Scientist: How does a small helical binder grip a site where hydrophobic and aromatic side chains sit among charged ones? The target is a eukaryotic KOW domain-containing protein.

Its sequence is: MAKVSASVPADVSSSRRKSRKAHFSAPSSIRRDIMSAPLSKELREKYNVRSIPIRKDDEVQIVRGLNKDKEGKVTSVYRLKYVIHVERVTREKATGASVPLGIHPSNVVITKLKLDKDRENILARIKAGREQAAKSKGKAAA

The starting minibinder, 73 residues long, is: SEEESEEESEATVRRFVRLFRRVRNRWRREHGSSRESRAEFRRIMRRILAILVEAGLLTAEQAREILRRVLAD

In silico complex, binder last:
Amino acid sequence: MAKVSASVPADVSSSRRKSRKAHFSAPSSIRRDIMSAPLSKELREKYNVRSIPIRKDDEVQIVRGLNKDKEGKVTSVYRLKYVIHVERVTREKATGASVPLGIHPSNVVITKLKLDKDRENILARIKAGREQAAKSKGKAAA
Amino acid sequence: SEEESEEESEATVRRFVRLFRRVRNRWRREHGSSRESRAEFRRIMRRILAILVEAGLLTAEQAREILRRVLAD
């Protein structure tokens, strides 16, 4: 099953629906891709998932920049600004006050996932997609 | 106050280029590669990069270089 669109004949008015679905999906999928963080090696092995859209209450380790190696819980996710805030990771303002530091998810690794039913469904869907892609790649190579 | 070395700056640029190439490739699959589709993607990407610069995650120079590399394809 290479592509769902390939299984639908082009003569169907689905192109109008496809066009509108693609428009709404593109902004959301772009934001989702940008706001995803890689999983730790342990979690990747456990769930067979490389990355997932980051979420409040995930635990992360910062892997780049001045705050490298710091760990903490994600306290806020700002999808419009493309940053997260991590517990106890702050910067100082010119006035001397501490404020949360904006961190891009690509600079962290998720070390513990906040799990609930929705998150488990997301993990299962990503895992199934990876397994399906691996089958298609192996068959294409054969 | 830490200085960003040329090596660290290039690593940052490469990381975001890889990210935005994935985003671009998804956009192309979903919207095609017409002149209009490419122009719309360019506008979206410029907006995202501007927000990343405003957030302090990229310099303006890094953002311009990322844009150049992703759109040169």
């Amino acid at each position: 099953m290479a592509k769902v669109s390939a299984s639908v004949p082009a003569d169907v008015s689905s192109s109008r629906r496809k066009s509108r679905k693609a428009h709404f999906s593109a902004p959301s999928s772009i934001r989702r891709d940008i706001m995803s963080a890689p999983l730790s090696k342990e979690l990747r092995e456990k769930y067979n998932v490389r990355s997932i859209p980051i979420r409040k209450d995930d635990e992360v380790q910062i892997v780049r920049g001045l705050n490298k190696d710091k760990e903490g819980k994600v306290t806020s996710v700002y999808r419009l600004k493309y940053v997260i805030h991590v517990e106890r990771v702050t910067r100082e303002k010119a006035t001397g006050a501490s404020v949360p530091l904006g961190i891009h998810p690509s600079n962290v690794v998720i070390t513990k996932l906040k799990l609930d039913k929705d998150r488990e469904n997301i993990l299962a869907r990503i895992k199934a997609g990876r397994e399906q892609a691996a089958k298609s790649k192996g068959k294409a190579a054969a | 106050s830490e200085e960003e070395s040329e090596e660290e700056s290039e690593a940052t640029v490469r990381r975001f280029v890889r990210l935005f190439r994935r985003v671009r490739n998804r956009w192309r699959r979903e919207h095609g590669s017409s002149r209009e589709s490419r122009a719309e993607f360019r506008r979206i990407m410029r907006r995202i990069l501007a927000i990343l610069v405003e957030a302090g995650l990229l310099t303006a120079e890094q953002a311009r270089e990322i844009l150049r590399r992703v759109l040169a394809d």

Colleague: Every structure and binding effect here is computed, not measured. Each mutant is compared with the parent, meaning the best binder so far, and mutations are always in the binder.

Scientist: True or false: R15Y, in helix 1, would favor binding.

Colleague: False; it is predicted to disfavor binding strongly. R15 lies against the target's R64, despite their like charges, and hydrogen-bonds to its S106 and N107. With tyrosine, the binder cannot be placed reliably, so perhaps a rigid ring fits poorly here.

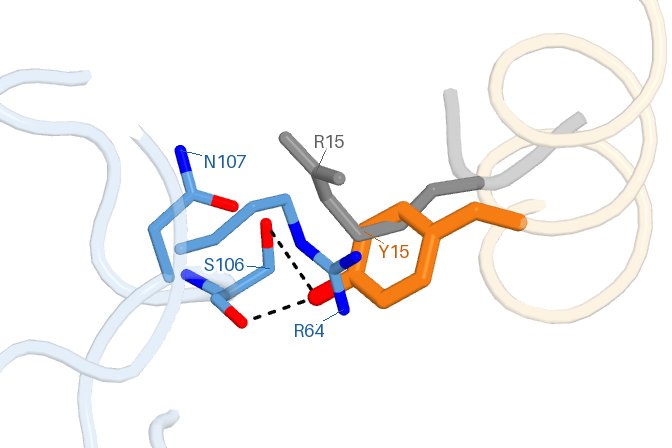
R15Y beside target R64, S106 and N107, with the old side chain gray, the new one orange and target residues blue. Throughout, dashed lines are the polar contacts of just the one model drawn; the text counts only contacts that most of the models share.

Scientist: Does the A55R mutant, altered in helix 2, bind more tightly than the parent?

Colleague: No, less tightly, by prediction. A55 only grazes target K81 and V83. Arginine presses against K81 and the binder shifts, plausibly because the positive charges repel.

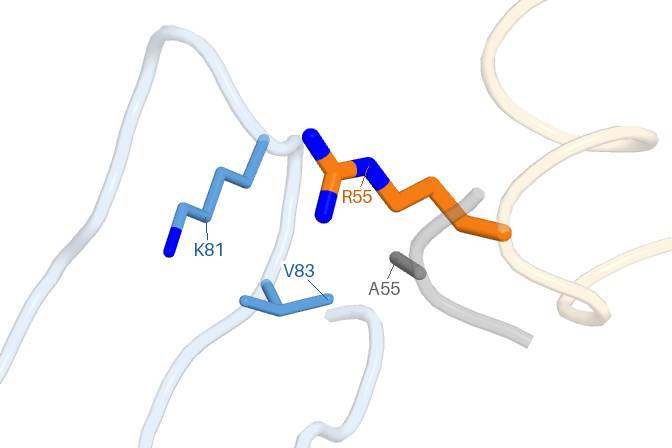
A55R beside target K81 and V83.

Scientist: Do I44F, I48F and A55F, all in helix 2, reduce affinity?

Colleague: Yes, predicted affinity falls sharply. In the parent, I48 rests on target I34 and Y82, while the other two hardly reach the target. No dependable complex emerges with three phenylalanines, which may crowd this face, though none can be blamed individually.

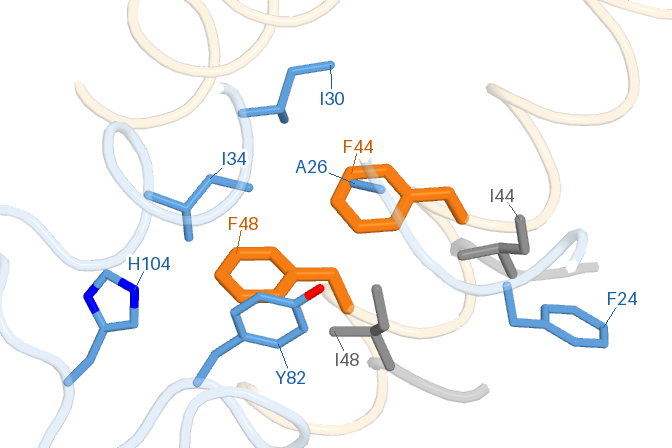
I48F and I44F among target F24, A26, I30, I34, Y82 and H104.

Scientist: Is binding lower or higher after L57Y, in the loop following helix 2?

Colleague: Much lower, as modelled. L57 nestles against target V83, I103 and H104, whereas the mutant has no convincing placement. That patch may not accommodate a larger ring with a polar tip.

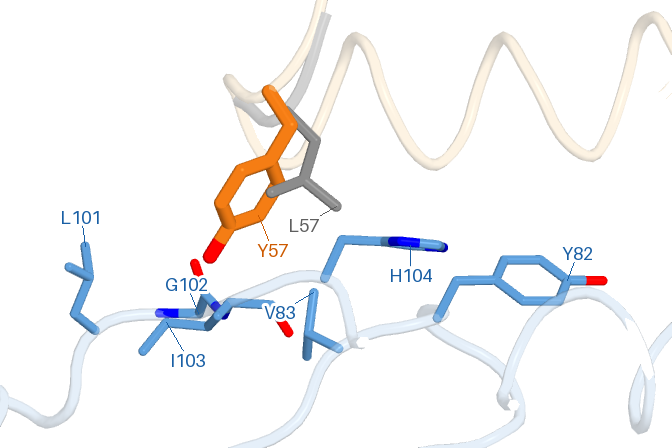
L57Y laid onto the parent's pose, near target Y82, V83, I103 and H104.

Scientist: Say we put A55N into the binder. Gain, loss, or no real change?

Colleague: A predicted gain, and this mutant becomes the parent. Asparagine packs against target K81, which alanine only skimmed, and binder R26 adds packing with target D33. The likely advantage is extra reach without a positive charge.

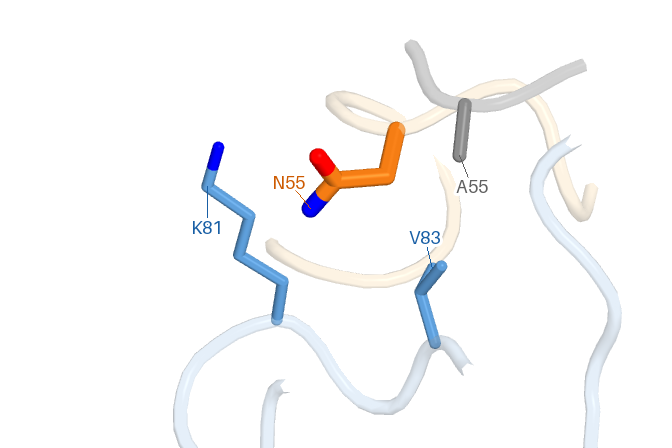
A55N beside target K81 and V83.

Scientist: True or false: I51S, in helix 2, would favor binding.

Colleague: False; it is expected to disfavor binding. I51 covers target K81 and Y82, but serine keeps only Y82. Binder N55 gains a hydrogen bond to the backbone of target K81, apparently too little to offset the lost hydrophobic surface.

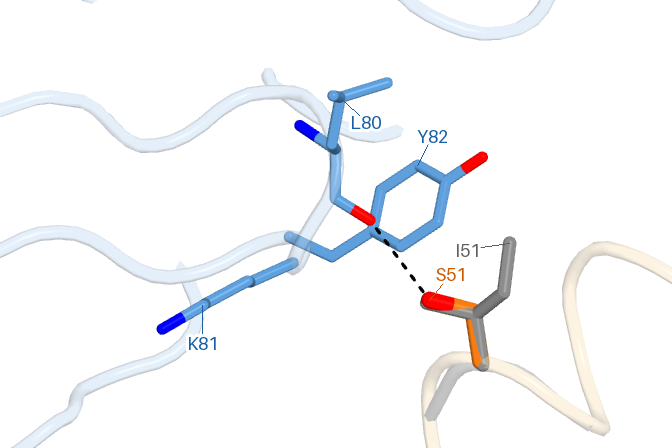
I51S near target L80, K81 and Y82, with the parent laid onto the new pose.

Scientist: Does R47Q, also in helix 2, make binding tighter?

Colleague: No, it is predicted to be about as tight, so the parent stays. R47 leans on target F24, while glutamine has no lasting contact. That interaction seems dispensable.

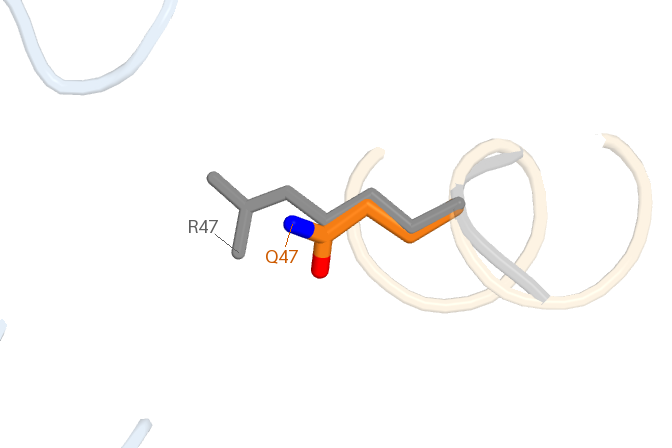
R47Q, with the parent laid onto the new pose.

Scientist: Do I48T, N55T and L57I together reduce affinity?

Colleague: No, computed affinity seems steady, and they are not kept. T48 retains target Y82 but loses I34, T55 adds target V83 to K81, and I57 keeps leucine's partners. Losses and gains may cancel.

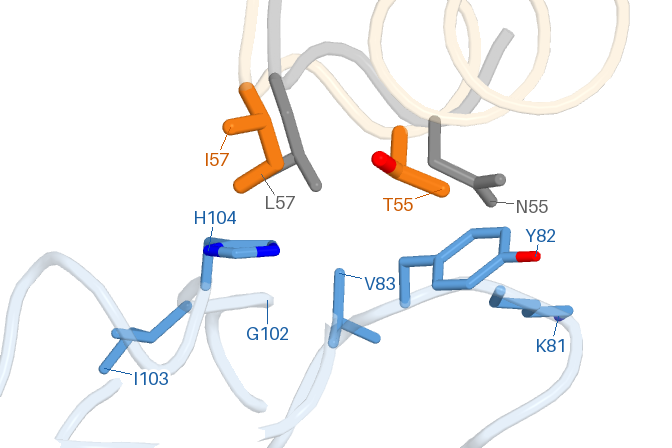
L57I and N55T near target K81, Y82, V83, I103 and H104.

Scientist: Is binding lower or higher after F20W, I48T and L57I?

Colleague: Far lower, by prediction. W20, in helix 1, still meets target I34, but the binder shifts. T48 loses target Y82, I57 leaves its patch for target D33, and N55 loses target K81. Tryptophan's bulk is a suspect, since the other mutations were tolerated alongside N55T, but its effect is not isolated.

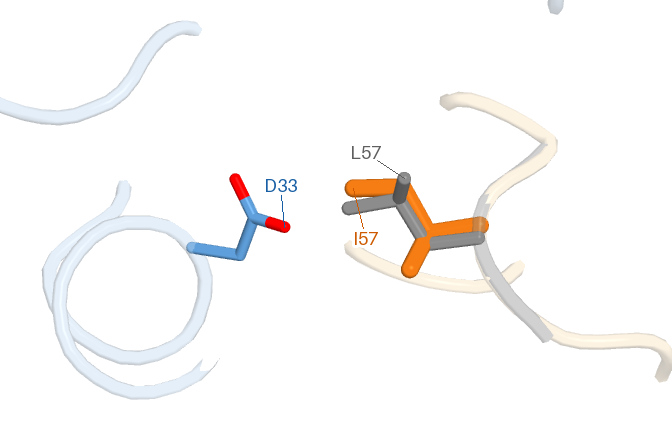
L57I beside target D33, with the parent laid onto the new pose.

Scientist: Suppose we introduce N25D in helix 1. Gain, loss, or no real change?

Colleague: No real change is predicted, and N25 stays. Neither side chain steadily touches the target. Binder R26 loses its packing with target D33, at no evident cost.

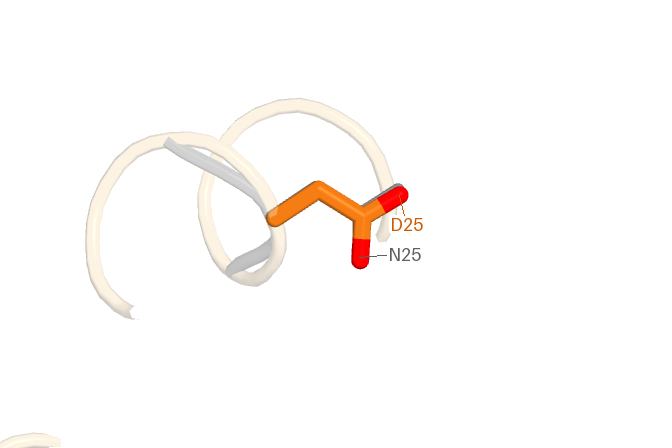
N25D, with the parent laid onto the new pose.

Scientist: True or false: A11P, E30A and L57D together would favor binding.

Colleague: False; modelled binding weakens. The two helix 1 mutations remove glancing contacts with target R64 and S29. D57 gives up leucine's packing and merely brushes target H104 and N107, while binder L52 loses target Y82. A charge on a hydrophobic patch could be responsible, as could proline in a helix.

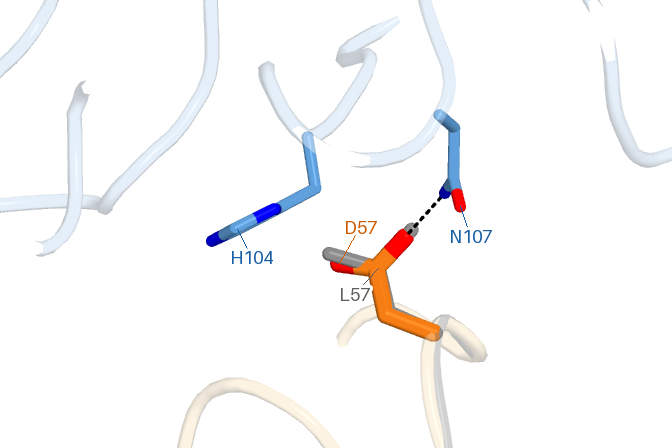
L57D near target H104 and N107, with the parent laid onto the new pose.

Scientist: Does a mutant with A11Q, F20S and I44M bind more tightly?

Colleague: No, far less tightly in the prediction, with no trustworthy bound arrangement. In the parent, F20 sits on target I34, I44 meets target I30, and A11 grazes target R64. Losing the phenyl ring might undermine that hydrophobic packing, but the three effects cannot be separated.

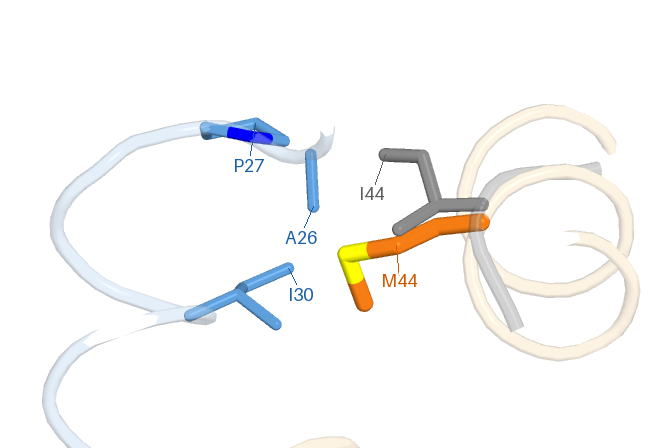
I44M laid onto the parent's pose, near target A26, P27 and I30.

Scientist: Do R15L, L19T and N55G reduce affinity?

Colleague: Yes, predicted affinity decreases. L15 still lies against target R64, but T19 only skims target I34, where leucine packed, and G55 lets go of target K81. Binder L52 also loses target Y82. A new salt bridge from binder E8 to target R64 and a hydrogen bond from binder R22 to target D33's backbone apparently cannot compensate.

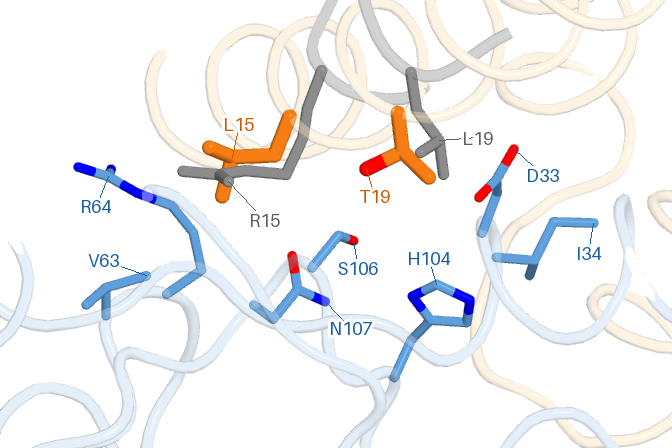
R15L and L19T near target D33, I34, R64, S106 and N107.

Scientist: Is binding lower or higher after L52F, V53A and L57I?

Colleague: Higher, as computed, making this the new parent. In helix 2, L52 reached only target Y82, whereas F52 spans I34, Y82 and H104. I57 keeps target V83 and H104 and trades I103 for Y82. Position 53 has no steady contact either way. The ring may tie neighboring patches together, though the credit belongs to the set.

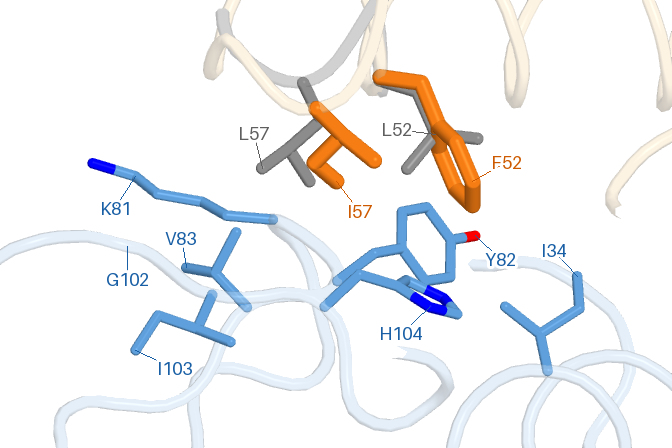
L57I and L52F among target I34, Y82, V83, I103 and H104.

Scientist: Say we make F16W in helix 1. Gain, loss, or no real change?

Colleague: A predicted loss. Both rings rest against target H104, so the contacts don't explain it.

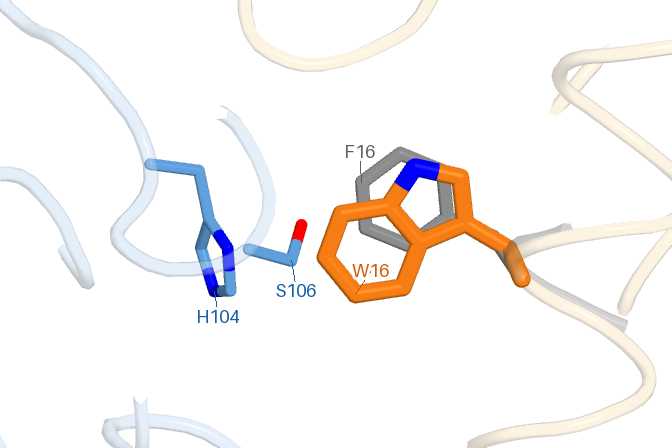
F16W beside target H104 and S106.

Scientist: True or false: E36G, in helix 2, would favor binding.

Colleague: False; binding is expected to be essentially unaffected, and E36 stays. Neither residue makes a persistent contact with the target.

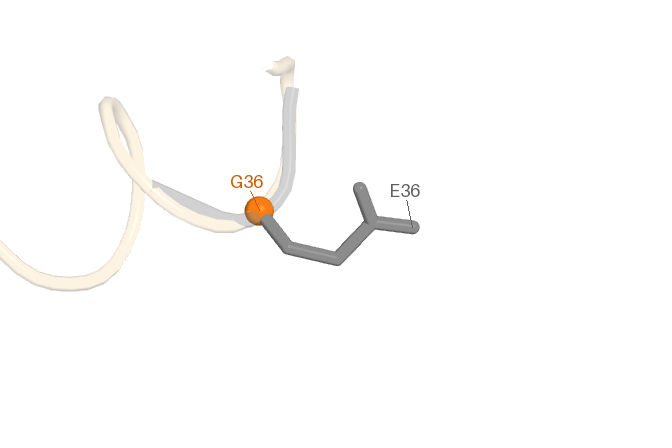
E36G, with the parent laid onto the new pose.

Scientist: Does the mutant with R15Y, F20K and R47W bind more tightly?

Colleague: No, less tightly as modelled, and it sits differently. Y15 abandons arginine's partners and grazes target I30. K20 forms a salt bridge with target D33 in place of packing on I34. Position 47 moves from target F24 to S36, A37, P38, S51 and S106. These contacts seem a poor exchange for the parent's arrangement.

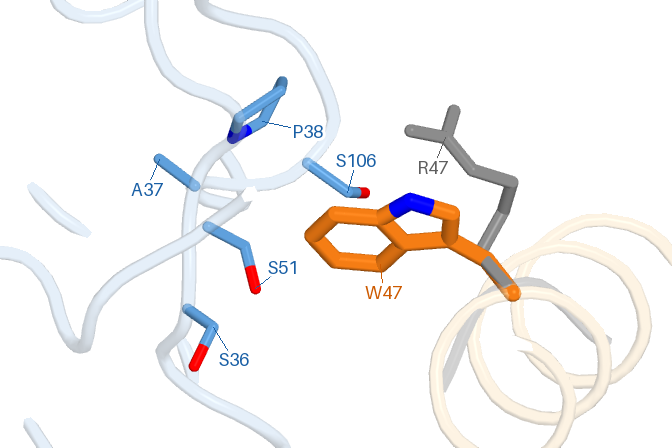
R47W near target S36, A37, P38, S51 and S106, with the parent laid onto the new pose.

Scientist: Does R15L alone reduce affinity?

Colleague: No, predicted affinity holds steady, and the parent keeps R15. Leucine loses the hydrogen bonds to target S106 and N107 but packs against R64 and S106, and binder F16 gains target S106. Relief from charge repulsion may balance the loss. This suggests tyrosine's trouble here is shape more than missing hydrogen bonds.

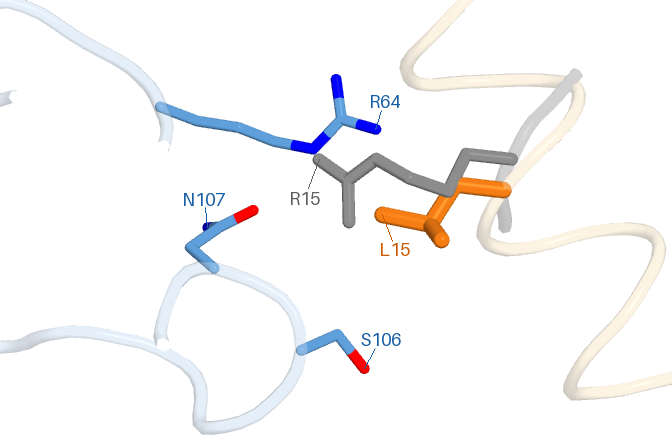
R15L beside target R64, S106 and N107.

Scientist: Is binding lower or higher after I57E?

Colleague: Much lower, by prediction. I57 contacts target Y82, V83 and H104, while glutamate keeps only V83. The binder shifts, R15 loses its hydrogen bond to target S106, and I51 loses target K81. Burying a carboxylate here is probably costly, consistent with the mutant containing L57D.

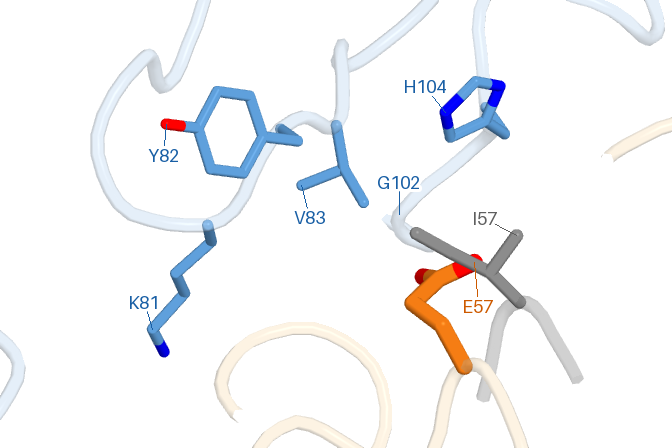
I57E near target K81, Y82, V83 and H104.

Scientist: Which design comes out best overall?

Colleague: The one carrying L52F, V53A, A55N and L57I, which is predicted to bind far better than the start, with a confidently modelled interface.

Its sequence is: SEEESEEESEATVRRFVRLFRRVRNRWRREHGSSRESRAEFRRIMRRILAIFAENGILTAEQAREILRRVLAD

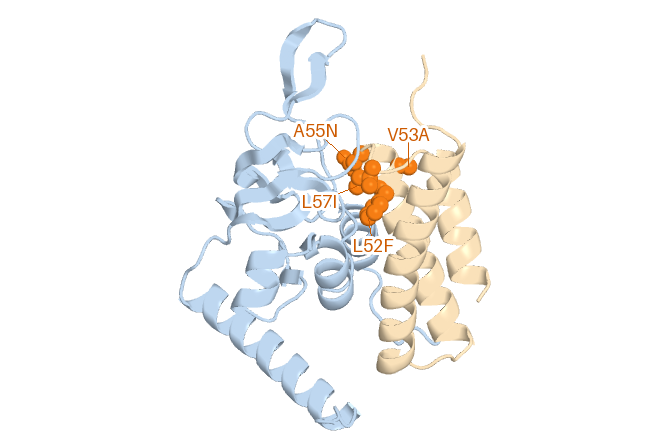
The final complex, with the target pale blue, the binder pale orange and side chains that differ from the start as orange spheres.

Scientist: So what does this target want from a binder?

Colleague: The predictions favor a closely fitted hydrophobic face. Binder F20, V23 and W27 cover target I30 and I34, and F16 meets target H104. Binder I48, I51, F52 and I57 gather around target Y82, with F52 also reaching target I34 and H104. Position 57 suits leucine or isoleucine, 51 prefers isoleucine to serine, and 16 prefers phenylalanine to tryptophan.

Around that face, they favor a modest neutral side chain such as asparagine at binder position 55, beside target K81, and either arginine or leucine at 15. Binder R26 supplies a salt bridge to target D33, though no mutant tests it. Binder positions 25, 36 and 47 tolerate the single mutations tried.

They disfavor tyrosine at binder positions 15 and 57, an acid at 57 and arginine at 55. Replacing F20, or putting phenylalanine at 44, 48 and 55 together, also looks risky, though that evidence comes only from combined mutations.